Interviewer: The target is a bacterial addiction module toxin of the RelE/StbE family: MKVSITKTSKKSLEKLDNTIQKRILDFLSDLETLENPRIKGKSLKGELKEYWRYRVGDYRILSKIIDNELIILVIDIGHRKNIYNN

The starting binder is a nanobody: QVQLVESGGGLVQPGGSLRLSCAASGFTGKYDAVNWVRQPPGKGLEWVSDILMSSDTTTYADSVEGRFTIIRDNDKKMVYLQMTSLKTEDTAVYYCARGNFLGIEKQLKRGFDYEGQGTQVTVSS

Where do they meet?

Designer: Along the target's strand from Lys2 to Ile5 and the helices that follow. Binder Thr58 pairs backbones with that strand, while binder Phe101 and Leu102 lie against nearby side chains. Binder Lys30, Asp50 and Glu105 form salt bridges with target Asp26, Lys10 and Lys11, respectively. Numbering is sequential, not by an antibody scheme. All structures and binding effects here are predictions, and experiments might disagree.

Interviewer: What does the binder swap Leu102→Gln do? The leucine rests against target Lys10, Leu13, Glu14 and Gln21.

Designer: Predicted binding is much weaker, and the binder cannot be placed reliably. A polar amide probably suits this patch less well than a hydrocarbon side chain.

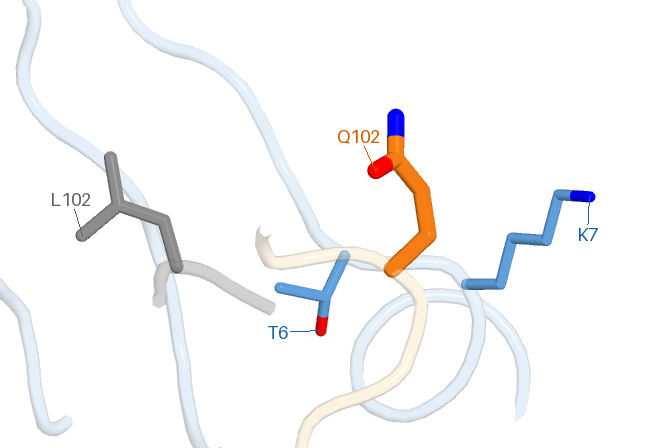
Leu102→Gln, with the old binder overlaid on the new pose, the old side chain gray, the new one orange, and target Thr6 and Lys7 blue. The close-ups each come from a single predicted structure, whose polar contacts are dashed; the description keeps to bonds found in a majority of the models.

Interviewer: And Gly103→Arg, where the backbone hydrogen-bonds to target Glu14?

Designer: It is predicted to diminish binding sharply, leaving no dependable pose. The loop may need glycine's small size or its unusual backbone freedom.

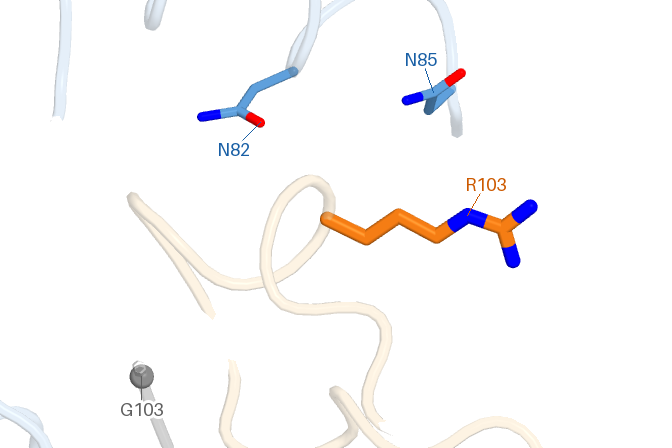
Gly103→Arg with target Asn82 and Asn85, the old binder overlaid on the new pose.

Interviewer: Binder Thr57 hydrogen-bonds to target Glu32. What about Thr57→Arg?

Designer: The modelled interaction gets much weaker, and the docking becomes uncertain. Arginine can pair with glutamate, but this spot may not accommodate such a long, charged side chain.

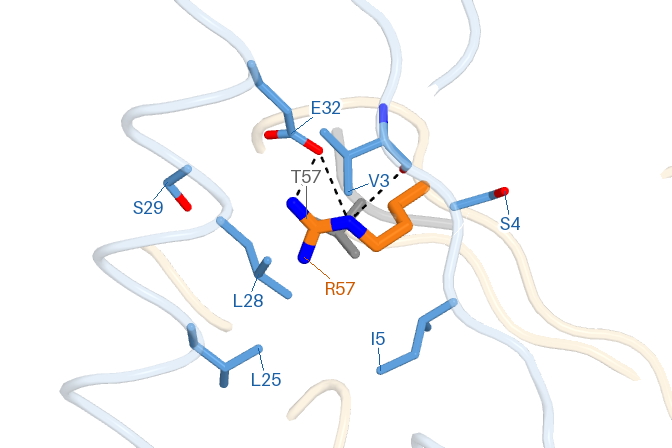
Thr57→Arg with target Val3, Ser4, Ile5, Leu25, Leu28, Ser29 and Glu32.

Interviewer: How does Thr58→Ser + Ile104→Val fare? The threonine pairs backbones with target Val3 and Ile5, and the isoleucine leans on target Lys10.

Designer: Predicted binding is essentially unchanged, so the starting design stays. Serine keeps the pairing, while valine only grazes target Lys10 and Glu14. Binder Tyr31 and Ser55 gain hydrogen bonds to target Asp26 and Ser29, but binder Thr59 loses its contact with target Ile5 and its bond to Lys10. These changes may cancel out.

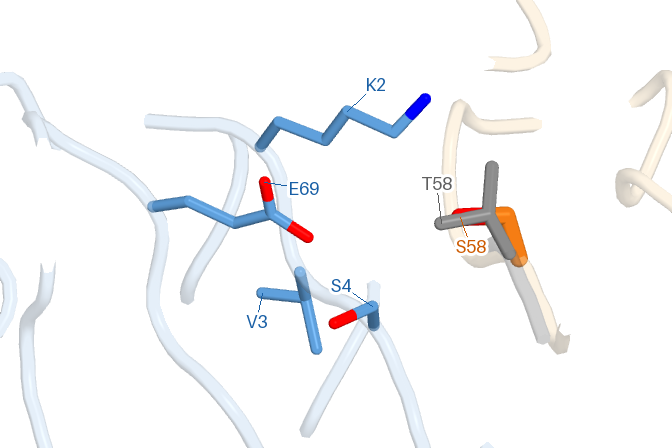
Thr58→Ser with target Lys2, Val3, Ser4 and Glu69.

Interviewer: What about Ser55→Arg? The serine just brushes target Ser29 and Glu32.

Designer: Predicted binding is reduced. There is no trustworthy pose to explain it, though arginine may be too bulky beside this helix.

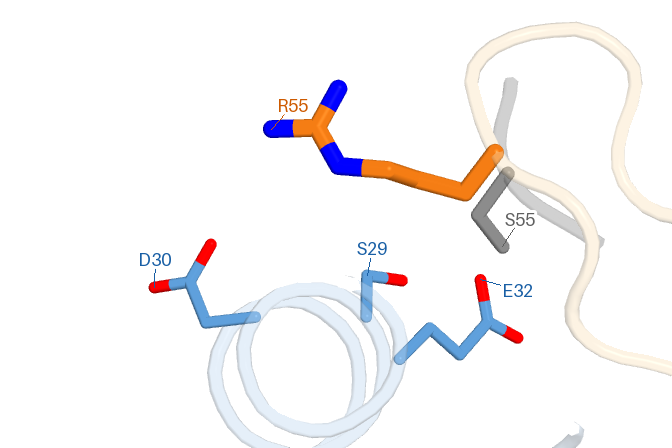
Ser55→Arg with target Ser29, Asp30 and Glu32.

Interviewer: And Leu52→Thr + Thr59→Val? The leucine skims target Leu25, while the threonine sits against target Ile5, Lys7 and Lys10, hydrogen-bonding to Lys10.

Designer: The pair is predicted to diminish binding greatly, and no clear arrangement emerges. Valine has threonine's shape without its hydroxyl, which could matter, but either swap might be responsible.

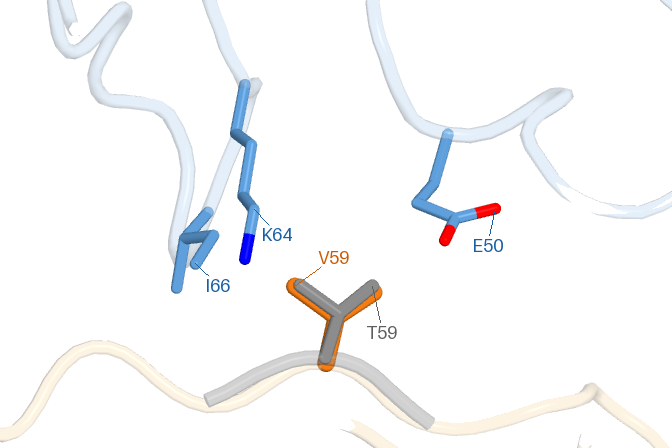
Thr59→Val with target Glu50, Lys64 and Ile66, the old binder overlaid on the new pose.

Interviewer: Binder Asp56 makes a backbone hydrogen bond with target Glu32, and their negative charges lie close. What does Asp56→His do?

Designer: Predicted binding is stronger, making this the best design so far. Histidine keeps that bond, adds another and rests against the glutamate. Binder Tyr31 and Ser55 gain hydrogen bonds to target Asp26 and Glu32, and binder Leu102 reaches target Leu25, though binder Thr57 loses its backbone bond to Glu32. Relief of charge repulsion is a likely reason.

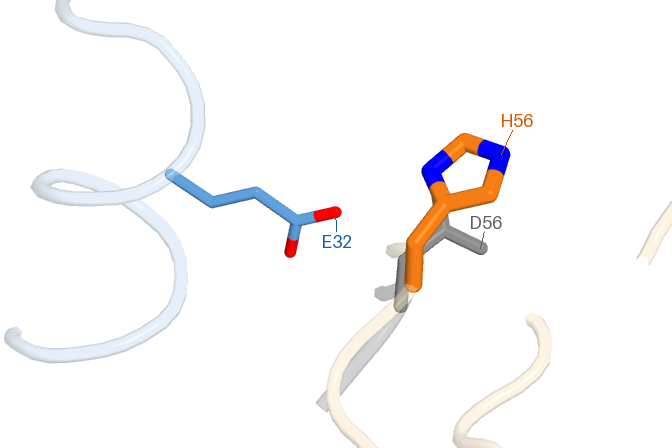
Asp56→His with target Glu32.

Interviewer: With His56 carried forward, how about Gly103→Tyr, at the glycine whose backbone bonds to target Glu14?

Designer: The modelled interaction gets far weaker, with no reliable placement. Arginine and tyrosine differ chemically, so limited room or backbone strain seems the common problem.

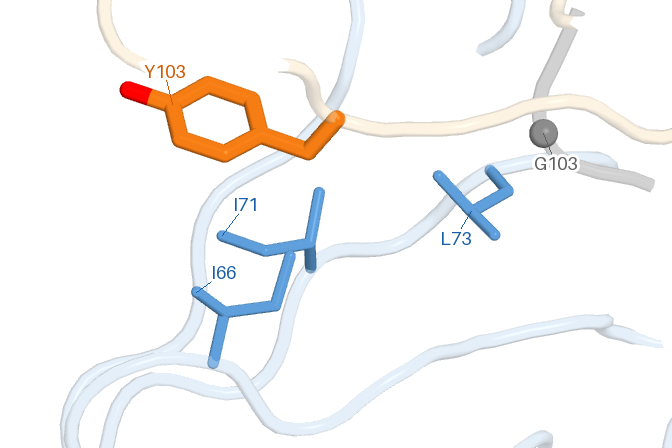
Gly103→Tyr with target Ile66, Ile71 and Leu73, the old binder overlaid on the new pose.

Interviewer: And Thr59→Leu? The threonine still contacts target Ile5, Lys7 and Lys10.

Designer: Predicted binding is greatly reduced, and the pose is uncertain. Leucine adds bulk and, like valine, lacks a hydroxyl, so the hydrogen bond to target Lys10 may be important.

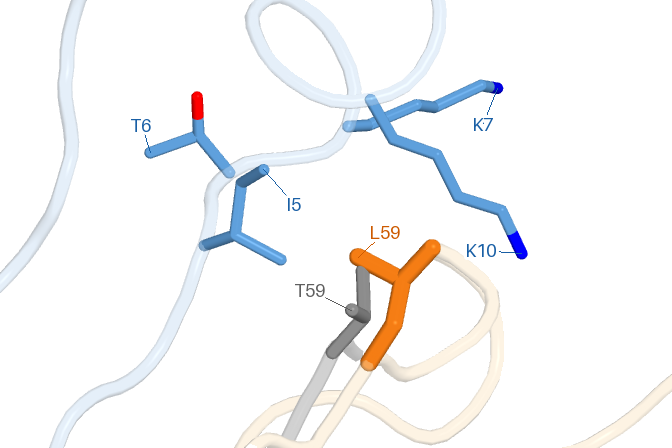
Thr59→Leu with target Ile5, Thr6, Lys7 and Lys10.

Interviewer: Binder Leu102 now touches target Leu13, Glu14, Gln21 and Leu25. What happens with Leu102→Asp?

Designer: Predicted binding is far weaker, without a credible docking. Aspartate probably sacrifices nonpolar contact, as glutamine would, and also brings negative charge near target Glu14.

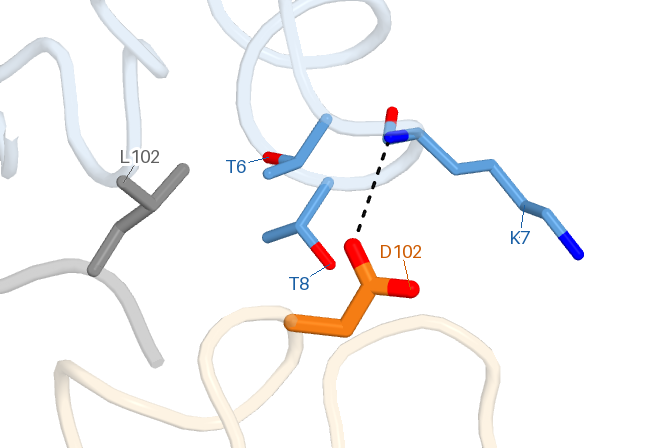
Leu102→Asp with target Thr6, Lys7 and Thr8, the old binder overlaid on the new pose.

Interviewer: What of Ile104→Tyr, where isoleucine lies against target Lys10?

Designer: The modelled interaction stays about the same, and the swap is not kept. Tyrosine contacts target Lys10 and Glu14, with a backbone bond to the latter. However, binder Thr59 loses contact with target Lys7, and binder Leu102 with Glu14, perhaps offsetting the gain.

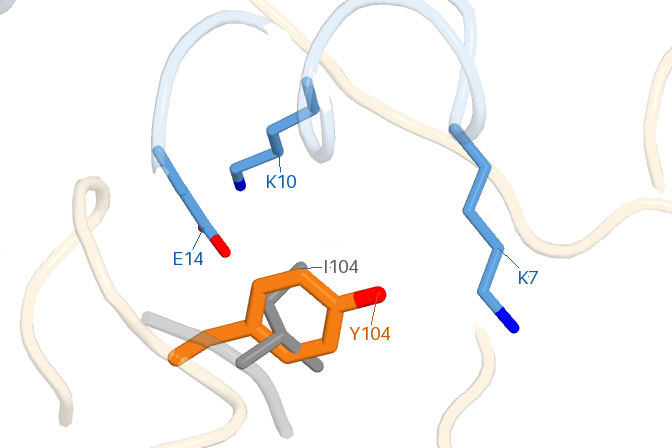
Ile104→Tyr with target Lys7, Lys10 and Glu14.

Interviewer: And Phe101→Asn? The phenylalanine nestles against target Ile5, Lys10 and Leu25, with a backbone bond to Lys10.

Designer: That is predicted to diminish binding severely, leaving the binder's position unresolved. A small, polar asparagine probably cannot replace the ring's broad hydrophobic surface.

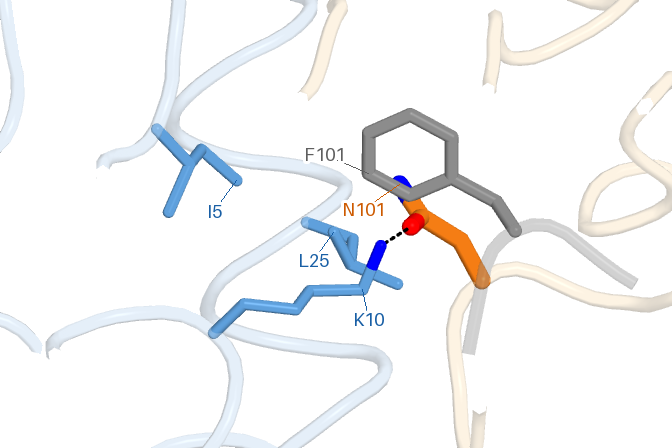
Phe101→Asn with target Ile5, Lys10 and Leu25.

Interviewer: How about Val34→Leu + His56→Ser? The valine has no consistent target contact, while the histidine touches and hydrogen-bonds to target Glu32.

Designer: Predicted binding is improved, and both swaps enter the best design so far. Leu34 also lacks a consistent contact, and Ser56 only brushes target Val3 and Glu32, while binder Thr57 regains its backbone bond to Glu32. The contacts do not clearly explain the gain, and neither swap can be credited alone. Histidine's extra contacts do seem dispensable, which fits the idea that removing aspartate's charge is what counts.

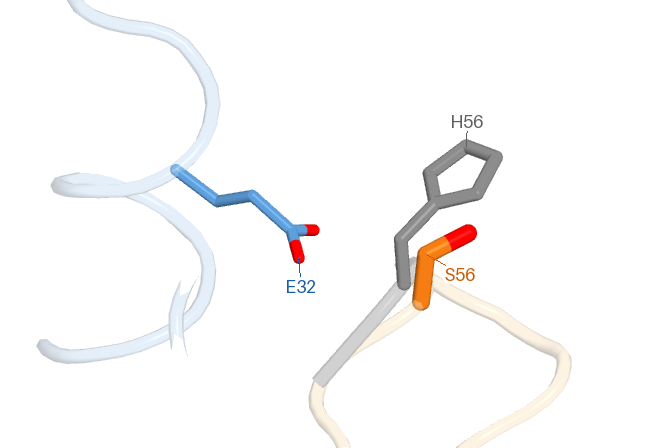
His56→Ser with target Glu32.

Interviewer: Binder Thr57 now touches target Val3, besides its backbone bond to Glu32. What does Thr57→Ile do?

Designer: It is predicted to boost binding, and this variant becomes the best design so far. Isoleucine keeps the bond and contacts target Val3, Ile5, Leu28 and Ser29. Binder Thr58 gains hydrogen bonds to target Ser4, while binder Thr59 loses contact with Ile5. Isoleucine likely fills a largely hydrophobic recess between strand and helix, which would also explain why arginine suits it poorly.

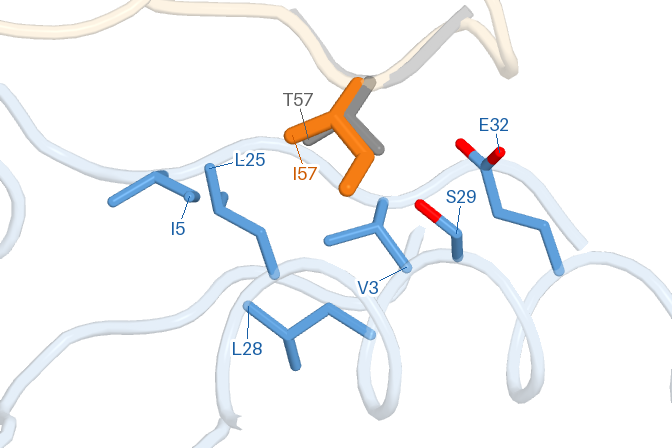
Thr57→Ile with target Val3, Ile5, Leu25, Leu28, Ser29 and Glu32.

Interviewer: And Lys30→Ile + Ile57→Tyr? That replaces the lysine paired with target Asp26 and the isoleucine in that recess.

Designer: Predicted binding is much weaker, and no pose is convincing. Isoleucine cannot form the salt bridge, and tyrosine may overfill the recess, but this variant cannot separate those effects.

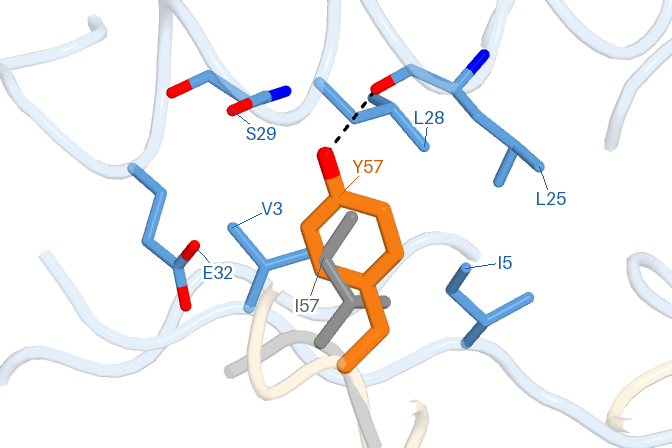
Ile57→Tyr with target Val3, Ile5, Leu25, Leu28, Ser29 and Glu32.

Interviewer: What about Leu52→Thr alone? The leucine now grazes target Ser29.

Designer: The modelled interaction gets weaker. Threonine makes no lasting target contact, but so small a loss hardly explains the result. Leucine may help shape the binder's own loop.

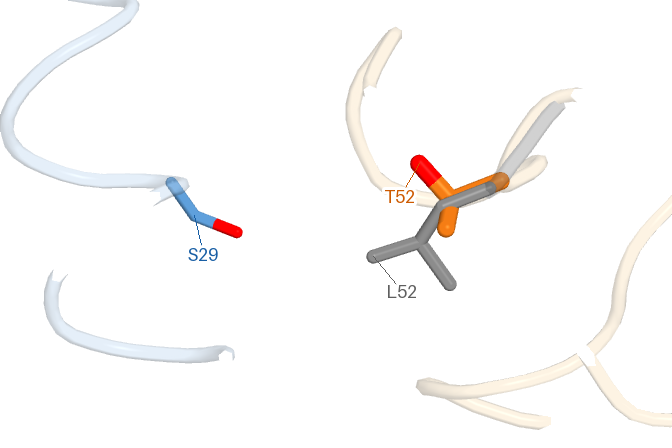
Leu52→Thr with target Ser29.

Interviewer: And Thr58→Gln? The threonine pairs backbones with target Val3 and Ile5 and hydrogen-bonds to Ser4.

Designer: Predicted binding is reduced. Glutamine keeps the pairing but trades the Ser4 bonds for one to target Lys2. Binder Leu52 gains contact with target Leu25, and binder Ser55 loses a bond to target Ser29. A short side chain with a hydroxyl probably fits this strand better.

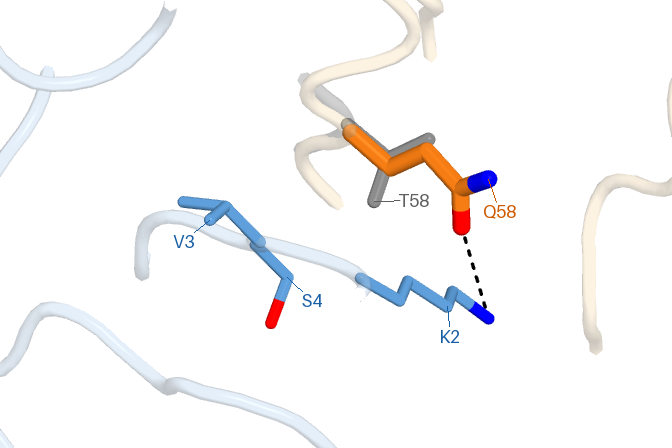
Thr58→Gln with target Lys2, Val3 and Ser4.

Interviewer: What does Leu102→Ile do, given leucine's contacts with target Leu13, Glu14, Gln21 and Leu25?

Designer: Predicted binding is about unchanged, so leucine stays. Isoleucine keeps all those contacts except Leu13, suggesting that hydrophobic character matters more here than exact branching.

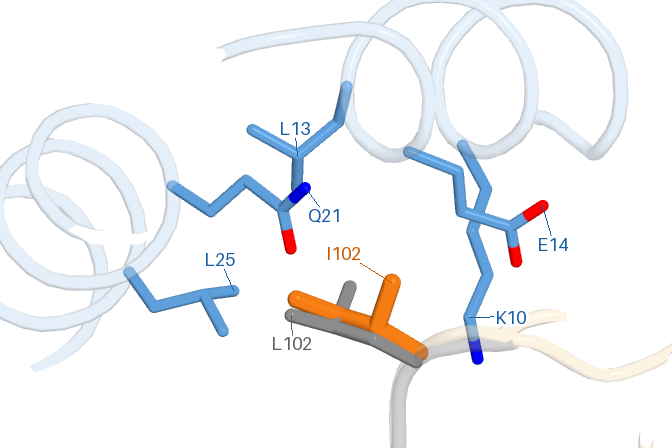
Leu102→Ile with target Lys10, Leu13, Glu14, Gln21 and Leu25.

Interviewer: Which design is best overall?

Designer: The one carrying Val34→Leu + Asp56→Ser + Thr57→Ile. Its predicted binding is much stronger than the starting design's, and its interface is modelled with confidence: QVQLVESGGGLVQPGGSLRLSCAASGFTGKYDALNWVRQPPGKGLEWVSDILMSSSITTYADSVEGRFTIIRDNDKKMVYLQMTSLKTEDTAVYYCARGNFLGIEKQLKRGFDYEGQGTQVTVSS

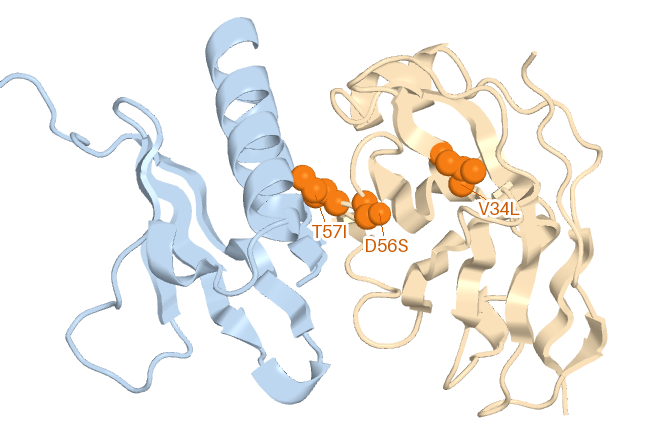
The whole final complex, with the target pale blue, the binder pale orange, and the side chains from Val34→Leu + Asp56→Ser + Thr57→Ile as orange spheres.

Interviewer: So what does this target want from a binder?

Designer: The predictions favor hydrophobic side chains at three binder positions: isoleucine at 57 against target Val3, Ile5 and Leu28, phenylalanine at 101 against target Ile5, Lys10 and Leu25, and leucine or isoleucine at 102 against the helices. Around these, they favor short side chains with hydroxyls, with binder Thr58 paired along the target's strand and Thr59 bonded to target Lys10. The best design also retains salt bridges from binder Lys30 and Asp50 to target Asp26 and Lys10, though neither is tested alone.

Elsewhere in the binder, they favor keeping Gly103, Leu52 and Ser55, while position 104 appears tolerant. They argue against negative charge at 56 beside target Glu32, arginine at 55 or 57, polar replacements at 101 or 102, and bulky side chains at 59 or 103.